# Mutating a minibinder against a helix-turn-helix domain-containing protein

Target, a helix-turn-helix domain-containing protein: MARALPDRYLTPTDLADLLGVPLETIYQWRRKDTGPRGFRVGRHLRFDPEDVRVWVASLMYKEAA

Starting binder: SVSEVVDEAEAKYPLGKSKKSIELLIALLADIVLDEIEKNGLELTEKEAIKFANKAVKNFGKSMGYSKDLTDALQKGVAVLIKEHFKKLAQ

Co-folded model of the target and the binder:
Amino acid sequence: MARALPDRYLTPTDLADLLGVPLETIYQWRRKDTGPRGFRVGRHLRFDPEDVRVWVASLMYKEAA
Amino acid sequence: SVSEVVDEAEAKYPLGKSKKSIELLIALLADIVLDEIEKNGLELTEKEAIKFANKAVKNFGKSMGYSKDLTDALQKGVAVLIKEHFKKLAQ
Repeated sequence: MARALPDRYLTPTDLADLLGVPLETIYQWRRKDTGPRGFRVGRHLRFDPEDVRVWVASLMYKEAA
Repeated sequence: SVSEVVDEAEAKYPLGKSKKSIELLIALLADIVLDEIEKNGLELTEKEAIKFANKAVKNFGKSMGYSKDLTDALQKGVAVLIKEHFKKLAQ
């Protein structure tokens, strides 16, 4: 993973801060089943830095046909 | 420097994000671009790599709904890191 992120799972707040979006945007992605892949540890939402990197890359290299 | 790019952009327009957040995002985007160039065996000049990066960052900014000013700052910051990469290769 880019060393810009911690060597741990990211919280929704961590991801919102990284991407410069409101926290509500992260939860909207969950409801719409979009955005980076996430998972739960108990009732807490978490994101693997590698899944975030993969998702960012997908947006960088995808073009509308 | 990346820090100077962010400061200069913020002086023109409020970017609406923390300086730390923007710098981290620049580092992440640059790493992804350089990895893509290396992984695909692309033999690009510095200028070609910056052009490639500018397109990728523009796509990302559009997908995220970032302002033009924020997208421009990200492109400039990534370009700085790409230039530094090519400088190290020349050593």

Every structure and binding effect here is predicted by computation; none was measured.

## The Gly20 loop and Arg53 of the target

Mutant 1. In the starting binder, our first template, Lys17 hydrogen-bonds to the target's Gly20 backbone, Leu28 makes only marginal contact, and Asp35 forms a salt bridge with target Arg53. What does K17R+L28I+D35E do?

Result: Predicted binding is about the same, so the template stays. Arg17 keeps the hydrogen bond and Ile28 rests against target Ala4, Leu5 and Leu18, while Glu35 loses the bridge. Gains and losses may cancel.

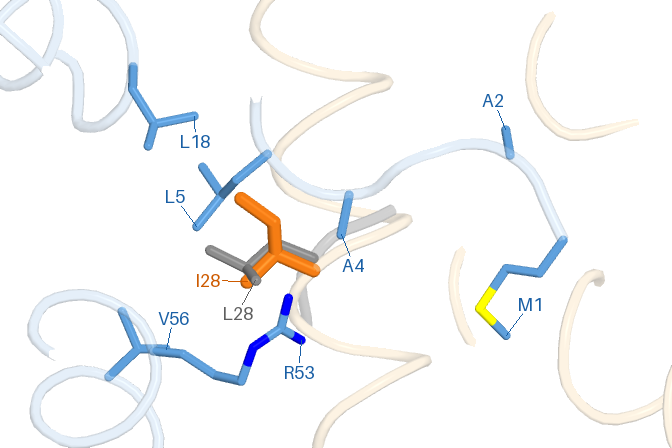
L28I near target Ala4, Leu5 and Leu18, with the old side chain gray, the new one orange and target residues blue. The close-ups each come from a single predicted structure, whose polar contacts are dashed; the text follows the consensus of the predictions, so the two can differ.

Mutant 2. Binder Lys17 meets target Gly20, Phe52 meets target Tyr61, and Phe60 covers target Val56, Leu59 and Met60. How does K17E+F52N+F60H fare?

Result: The model finds little difference. Glu17 loses the backbone hydrogen bond and His60 leaves target Leu59, but Asn52 hydrogen-bonds to target Tyr61, perhaps compensating.

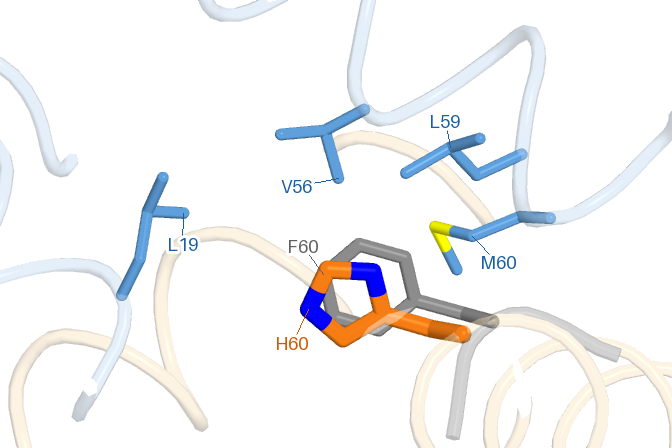
F60H beside target Val56, Leu59 and Met60.

Mutant 3. What happens when K17M alone replaces the lysine that hydrogen-bonds to target Gly20?

Result: The mutant is predicted to bind more tightly and becomes the template. Met17 gives up the hydrogen bond and lies against target Leu19 and Gly20. A flexible, nonpolar side chain probably suits this leucine's surface.

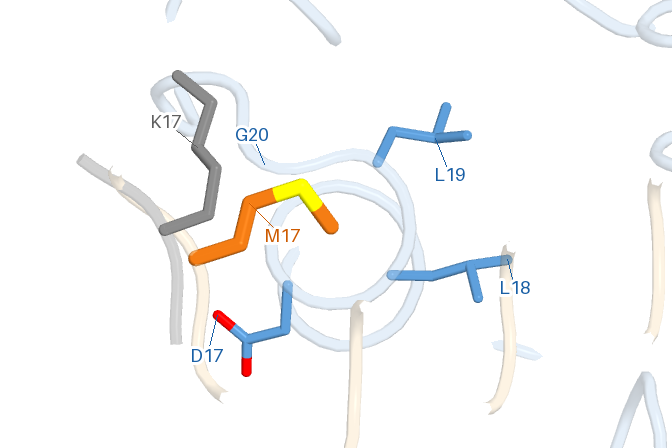
K17M beside target Leu19 and Gly20.

Mutant 4. Binder Asp35 pairs with target Arg53. Does lengthening it with D35E matter?

Result: The mutation is computed to be neutral. Glu35 forms the same bridge here, suggesting that either acid can serve.

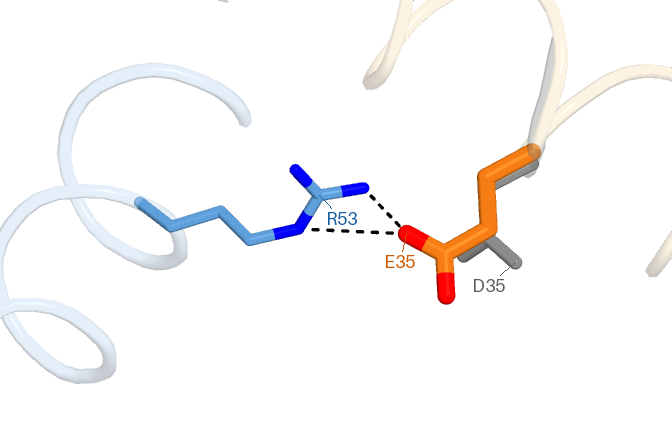
D35E beside target Arg53.

Mutant 5. Binder Ser21 and Tyr66 hydrogen-bond to the backbones of target Asp17 and Leu19, respectively, and Asp31 pairs with target Arg53. What follows from S21A+D31Y+Y66W?

Result: This mutant is less likely to bind, by the model. Trp66 keeps its hydrogen bond, Ala21 loses its own, and Tyr31 lies against target Met1 and Ala2. Both bridges to target Arg53 disappear. The lost polar contacts may be responsible, though no single mutation can be blamed.

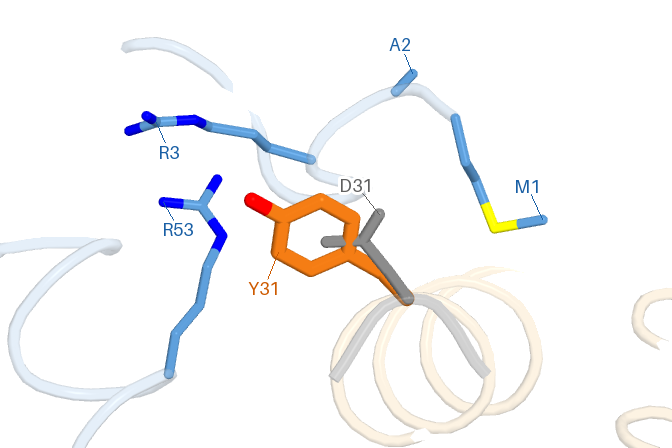
D31Y with target Met1, Ala2 and Arg53.

## Binder helix 2 and its neighbors

Mutant 6. Binder Ile32 touches target Arg53, Val56, Ala57, Met60 and Tyr61. How does its isomer do in I32L?

Result: Modelled binding hardly moves. Leu32 retains target Arg53, Val56 and Met60, apparently enough of the patch.

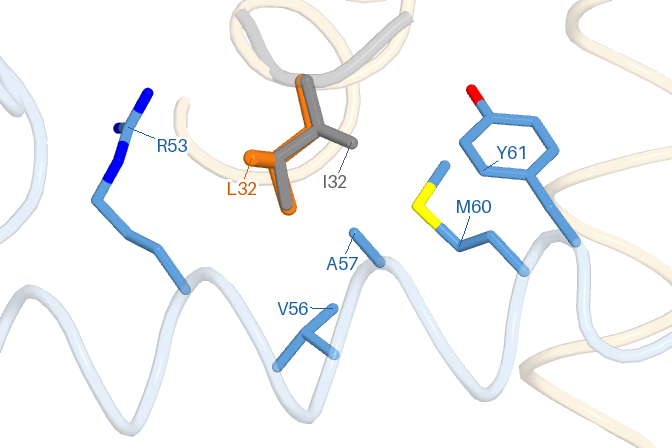
I32L among target Arg53, Val56, Ala57, Met60 and Tyr61.

Mutant 7. Binder Ser21 hydrogen-bonds to target Asp17, Leu25 grazes target Leu18 and Leu19, and Asp35 pairs with target Arg53. What is the effect of S21A+L25Y+D35R?

Result: Binding is predicted to be far weaker. Tyr25 reaches target Leu19, but Ala21 loses the hydrogen bond and Arg35 puts positive charge near target Arg53. Turning attraction into repulsion is a likely cause, though it is not tested alone.

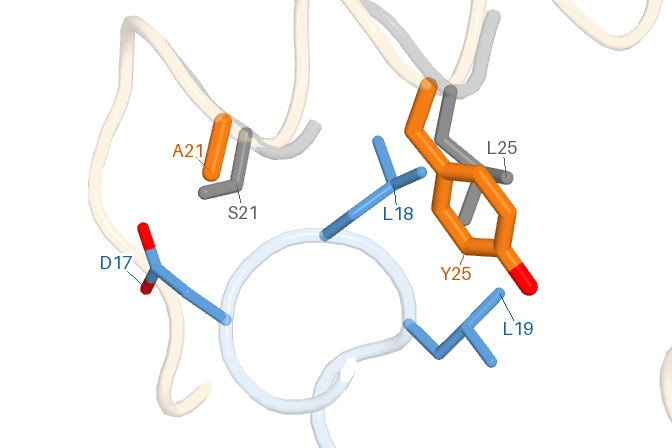
L25Y and S21A near target Asp17, Leu18 and Leu19.

Mutant 8. Binder Leu24 skims target Ala4 and Leu18, Glu36 touches target Tyr61, and Met64 sits against target Leu19, Trp29 and Trp55. What does L24T+E36N+M64L bring?

Result: The combination is computed to be favorable, and all three mutations enter the template. Thr24 settles against target Leu18, Asn36 stays on target Tyr61, and Leu64 adds target Leu59 to methionine's contacts. Branched leucine may fit this hydrophobic pocket better, but the credit cannot be divided.

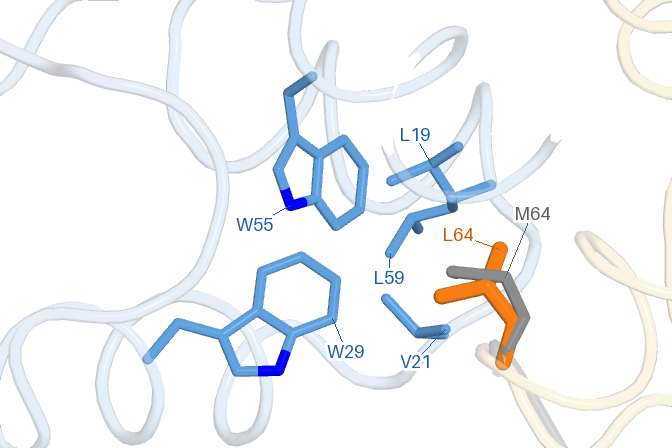
M64L among target Leu19, Trp29, Trp55 and Leu59.

Mutant 9. Binder Leu28 now touches target Leu5, Arg53 and Val56, Ile32 spans target Arg53, Val56, Ala57 and Met60, and Ser63 meets target Leu59. How does L28M+I32G+S63V compare?

Result: It is predicted to bind more weakly. Met28 and Val63 stay in contact, but Gly32 scarcely reaches the target, and both bridges to target Arg53 are lost. Glycine probably leaves a gap and may loosen the helix.

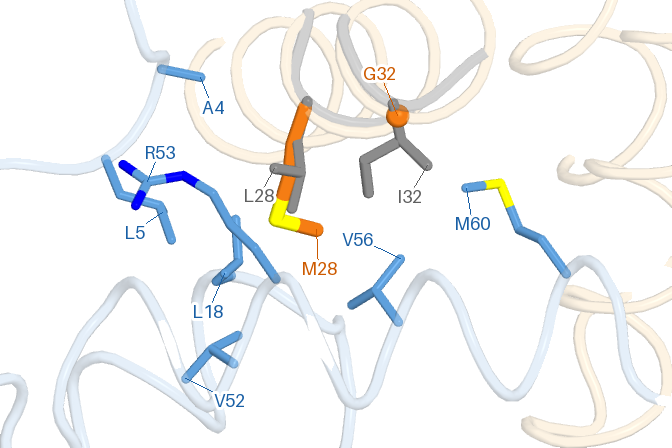
L28M and I32G with target Leu5, Leu18, Arg53, Val56 and Met60.

## Around target Leu59, Met60 and Tyr61

Mutant 10. Binder Val33 brushes target Met60 and Tyr61, Asn36 touches that tyrosine, and Ser63 rests on target Leu59. Does V33A+N36E+S63K shift the prediction?

Result: The mutant is about as likely to bind as the template, by the model. All three positions keep their contacts, suggesting tolerance for different side chains.

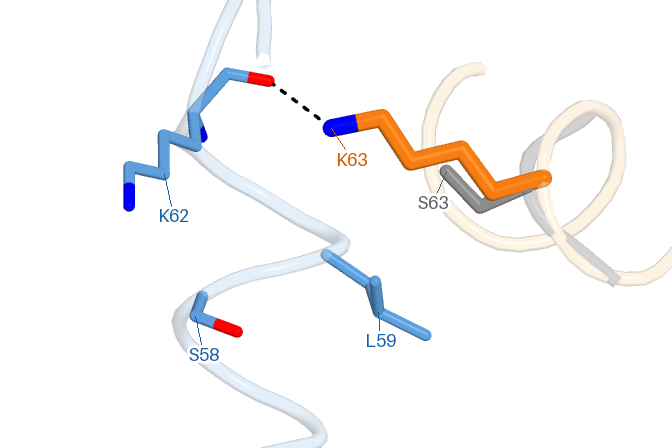
S63K near target Ser58, Leu59 and Lys62.

Mutant 11. Binder Ile32 and Phe60 both cover target Val56 and Met60, and Asn59 hydrogen-bonds to that methionine's backbone. What comes of I32T+N59F+F60W?

Result: The set is computed to be unfavorable. Trp60 adds target Leu19 and Trp55, but Phe59 loses the hydrogen bond, Thr32 leaves target Arg53, and both bridges to that arginine vanish. Added bulk apparently fails to repay the polar losses.

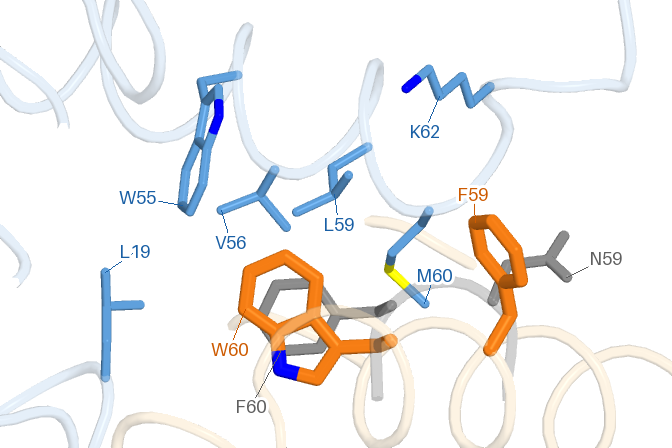
F60W and N59F with target Leu19, Trp55, Val56, Leu59 and Met60.

Mutant 12. Binder Leu29, Ile32 and Ala56 all touch target Met60. What about L29I+I32N+A56L?

Result: Predicted binding stays level. All three still meet the methionine, and Asn32 hydrogen-bonds to target Tyr61. Both bridges to target Arg53 are lost again, but binder Asp35 pairs with target Arg3, so new polar contacts may compensate.

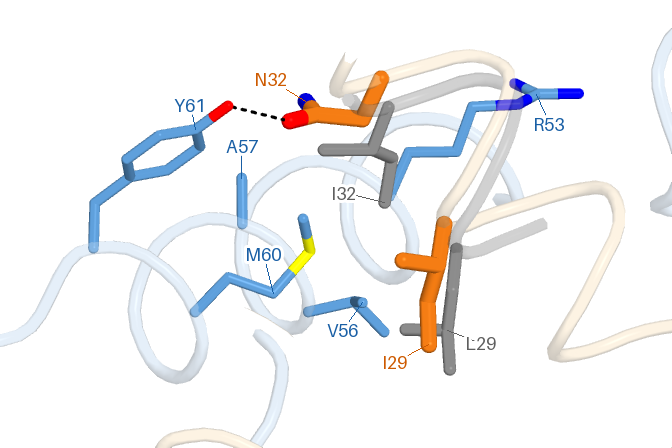
I32N and L29I near target Arg53, Met60 and Tyr61.

Mutant 13. The methyl group of binder Ala56 lies against target Met60 and Tyr61. What if A56G removes it?

Result: No clear change in binding is predicted. Gly56 makes only faint contact, while binder Phe52 gains a backbone hydrogen bond to target Tyr61, possibly offsetting the loss.

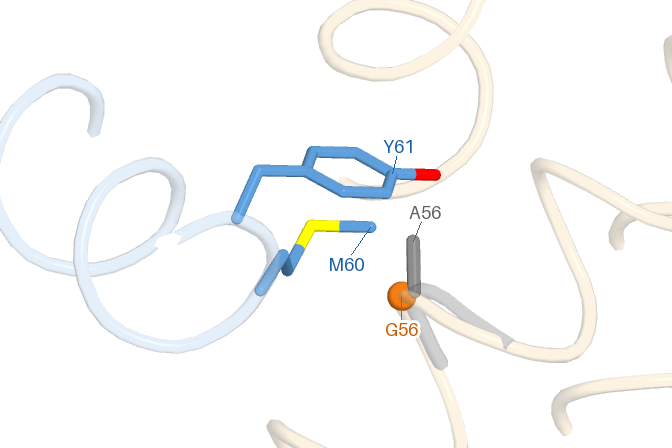
A56G beside target Met60 and Tyr61.

## The target's N-terminal region and tryptophan pocket

Mutant 14. Binder Ser21 hydrogen-bonds to target Asp17, Leu25 grazes target Leu18 and Leu19, and Phe52 leans on target Tyr61. How does S21Y+L25V+F52L turn out?

Result: The model rates it close to the template. Tyr21 and Val25 both contact target Leu18, which may balance the lost hydrogen bond and Leu52's slighter contact with target Tyr61.

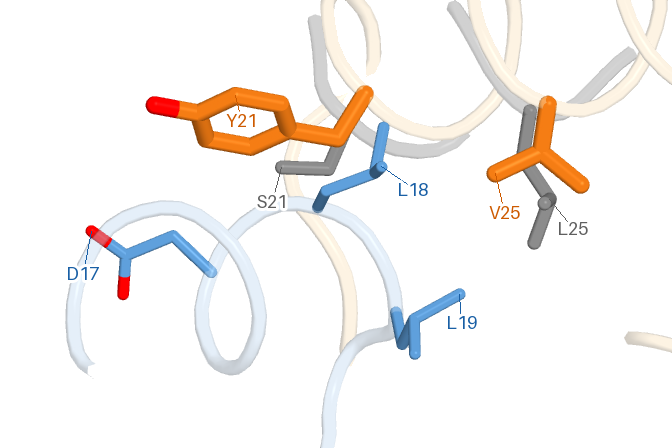
S21Y and L25V near target Asp17, Leu18 and Leu19.

Mutant 15. Binder Ala27 only just reaches target Ala4. What does the much larger side chain of A27W do?

Result: Computed binding is essentially unchanged. Trp27 lies on target Met1, but a chain end is often mobile and may offer little grip.

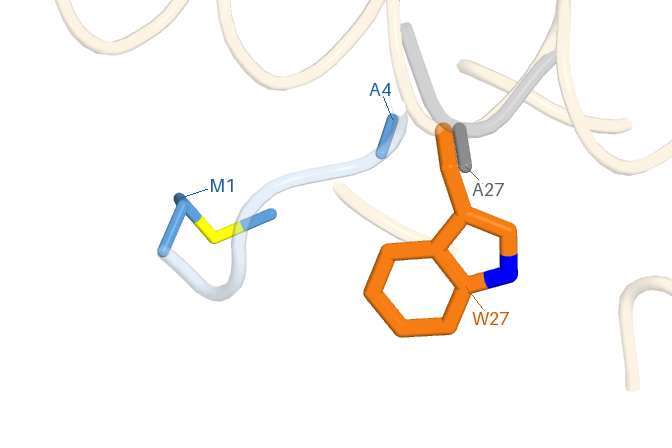
A27W near target Met1 and Ala4.

Mutant 16. Binder Leu64 nestles among target Leu19, Trp29, Trp55 and Leu59. How is L64H received?

Result: Weaker binding is predicted. His64 keeps the other contacts but leaves target Leu19, and binder Tyr66 also stops packing there. A polar ring probably suits this hydrophobic pocket less than leucine or methionine does.

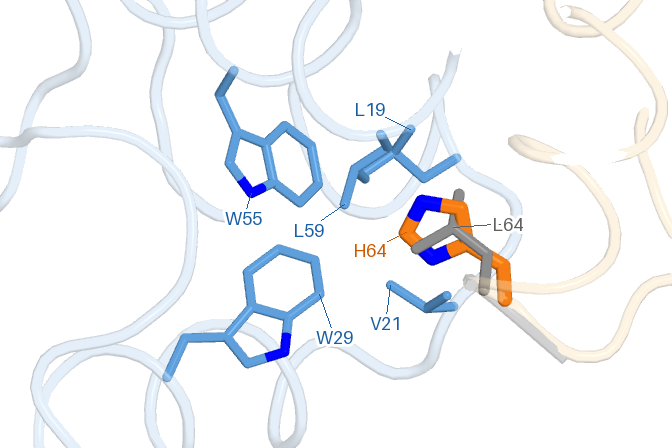
L64H among target Leu19, Trp29, Trp55 and Leu59.

## Near target Arg53 and Lys62

Mutant 17. Binder Asp31 forms a salt bridge with target Arg53. What happens when D31S removes its charge?

Result: The computed effect is negligible. Ser31 hydrogen-bonds to the same arginine, which seems to stand in for the bridge.

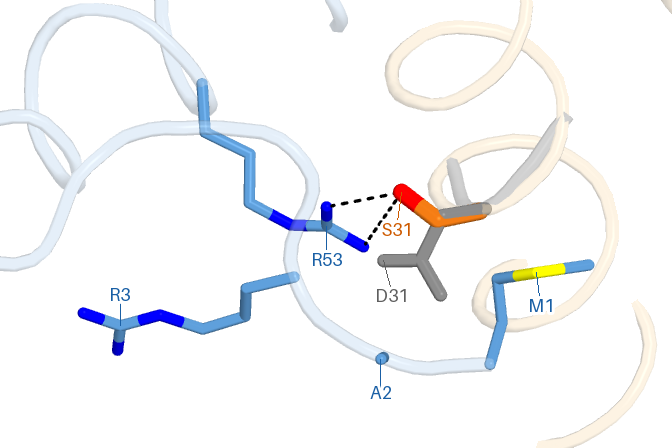
D31S with target Arg3 and Arg53.

Mutant 18. With binder Asp31 still bridging to target Arg53 in the template, what does D31E do?

Result: The mutant is more likely to bind, by the model, and becomes the template. Glu31 keeps the bridge and adds a hydrogen bond to the target's Ala4 backbone. Its extra methylene probably lets it reach both partners.

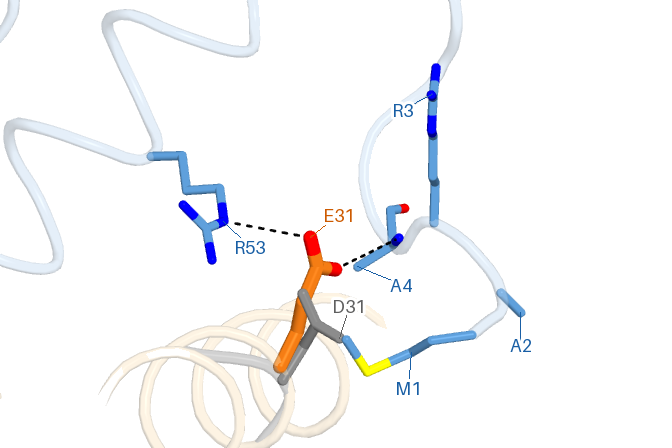
D31E with target Ala4 and Arg53.

Mutant 19. Binder Ser63 rests on target Leu59. What is expected of S63R?

Result: Predicted binding is much as before, and the template stays. Arg63 hydrogen-bonds to the target's Leu59 backbone but lies against target Lys62, where like charges may cancel the gain.

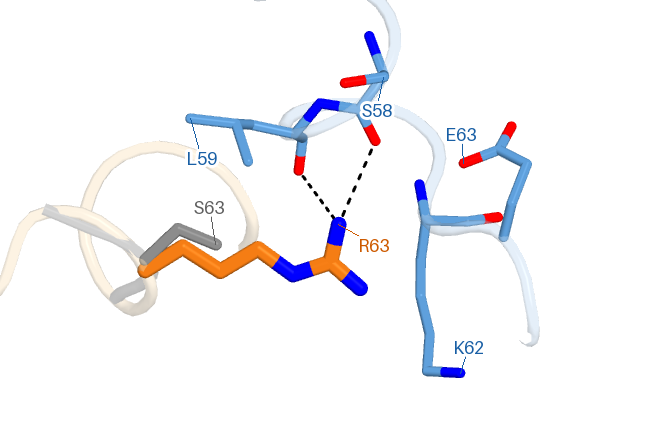
S63R near target Leu59 and Lys62.

## The whole interface

The best design carries K17M+L24T+D31E+E36N+M64L and is, by the model, far more likely to bind than the starting binder.

Its sequence: SVSEVVDEAEAKYPLGMSKKSIETLIALLAEIVLDNIEKNGLELTEKEAIKFANKAVKNFGKSLGYSKDLTDALQKGVAVLIKEHFKKLAQ

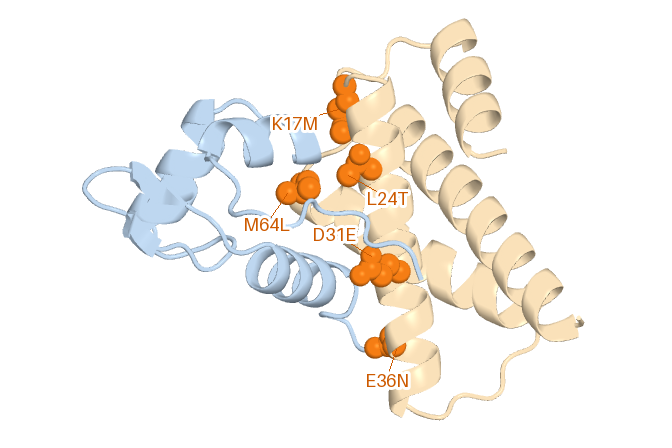
The final complex, with the target pale blue, the binder pale orange and side chains that differ from the start as orange spheres.

The predictions favor a nonpolar center, with binder Leu29, Ile32 and Phe60 around target Met60, and Leu64 against target Leu19, Trp29 and Trp55. They also favor methionine at binder position 17, beside target Leu19 and Gly20. Target Arg53 suits acids at binder positions 31 and 35, preferably glutamate at 31, which also reaches the target's Ala4 backbone. Binder Ser21, Asn59 and Tyr66 supply further hydrogen bonds to the target's backbone, while positions 27, 52, 56 and 63 tolerate some variety.

The predictions disfavor histidine at binder position 64. On the less direct evidence of combined mutations, they also argue against positive charge at 35, glycine at 32, and losing both bridges to target Arg53 without new polar contacts in their place.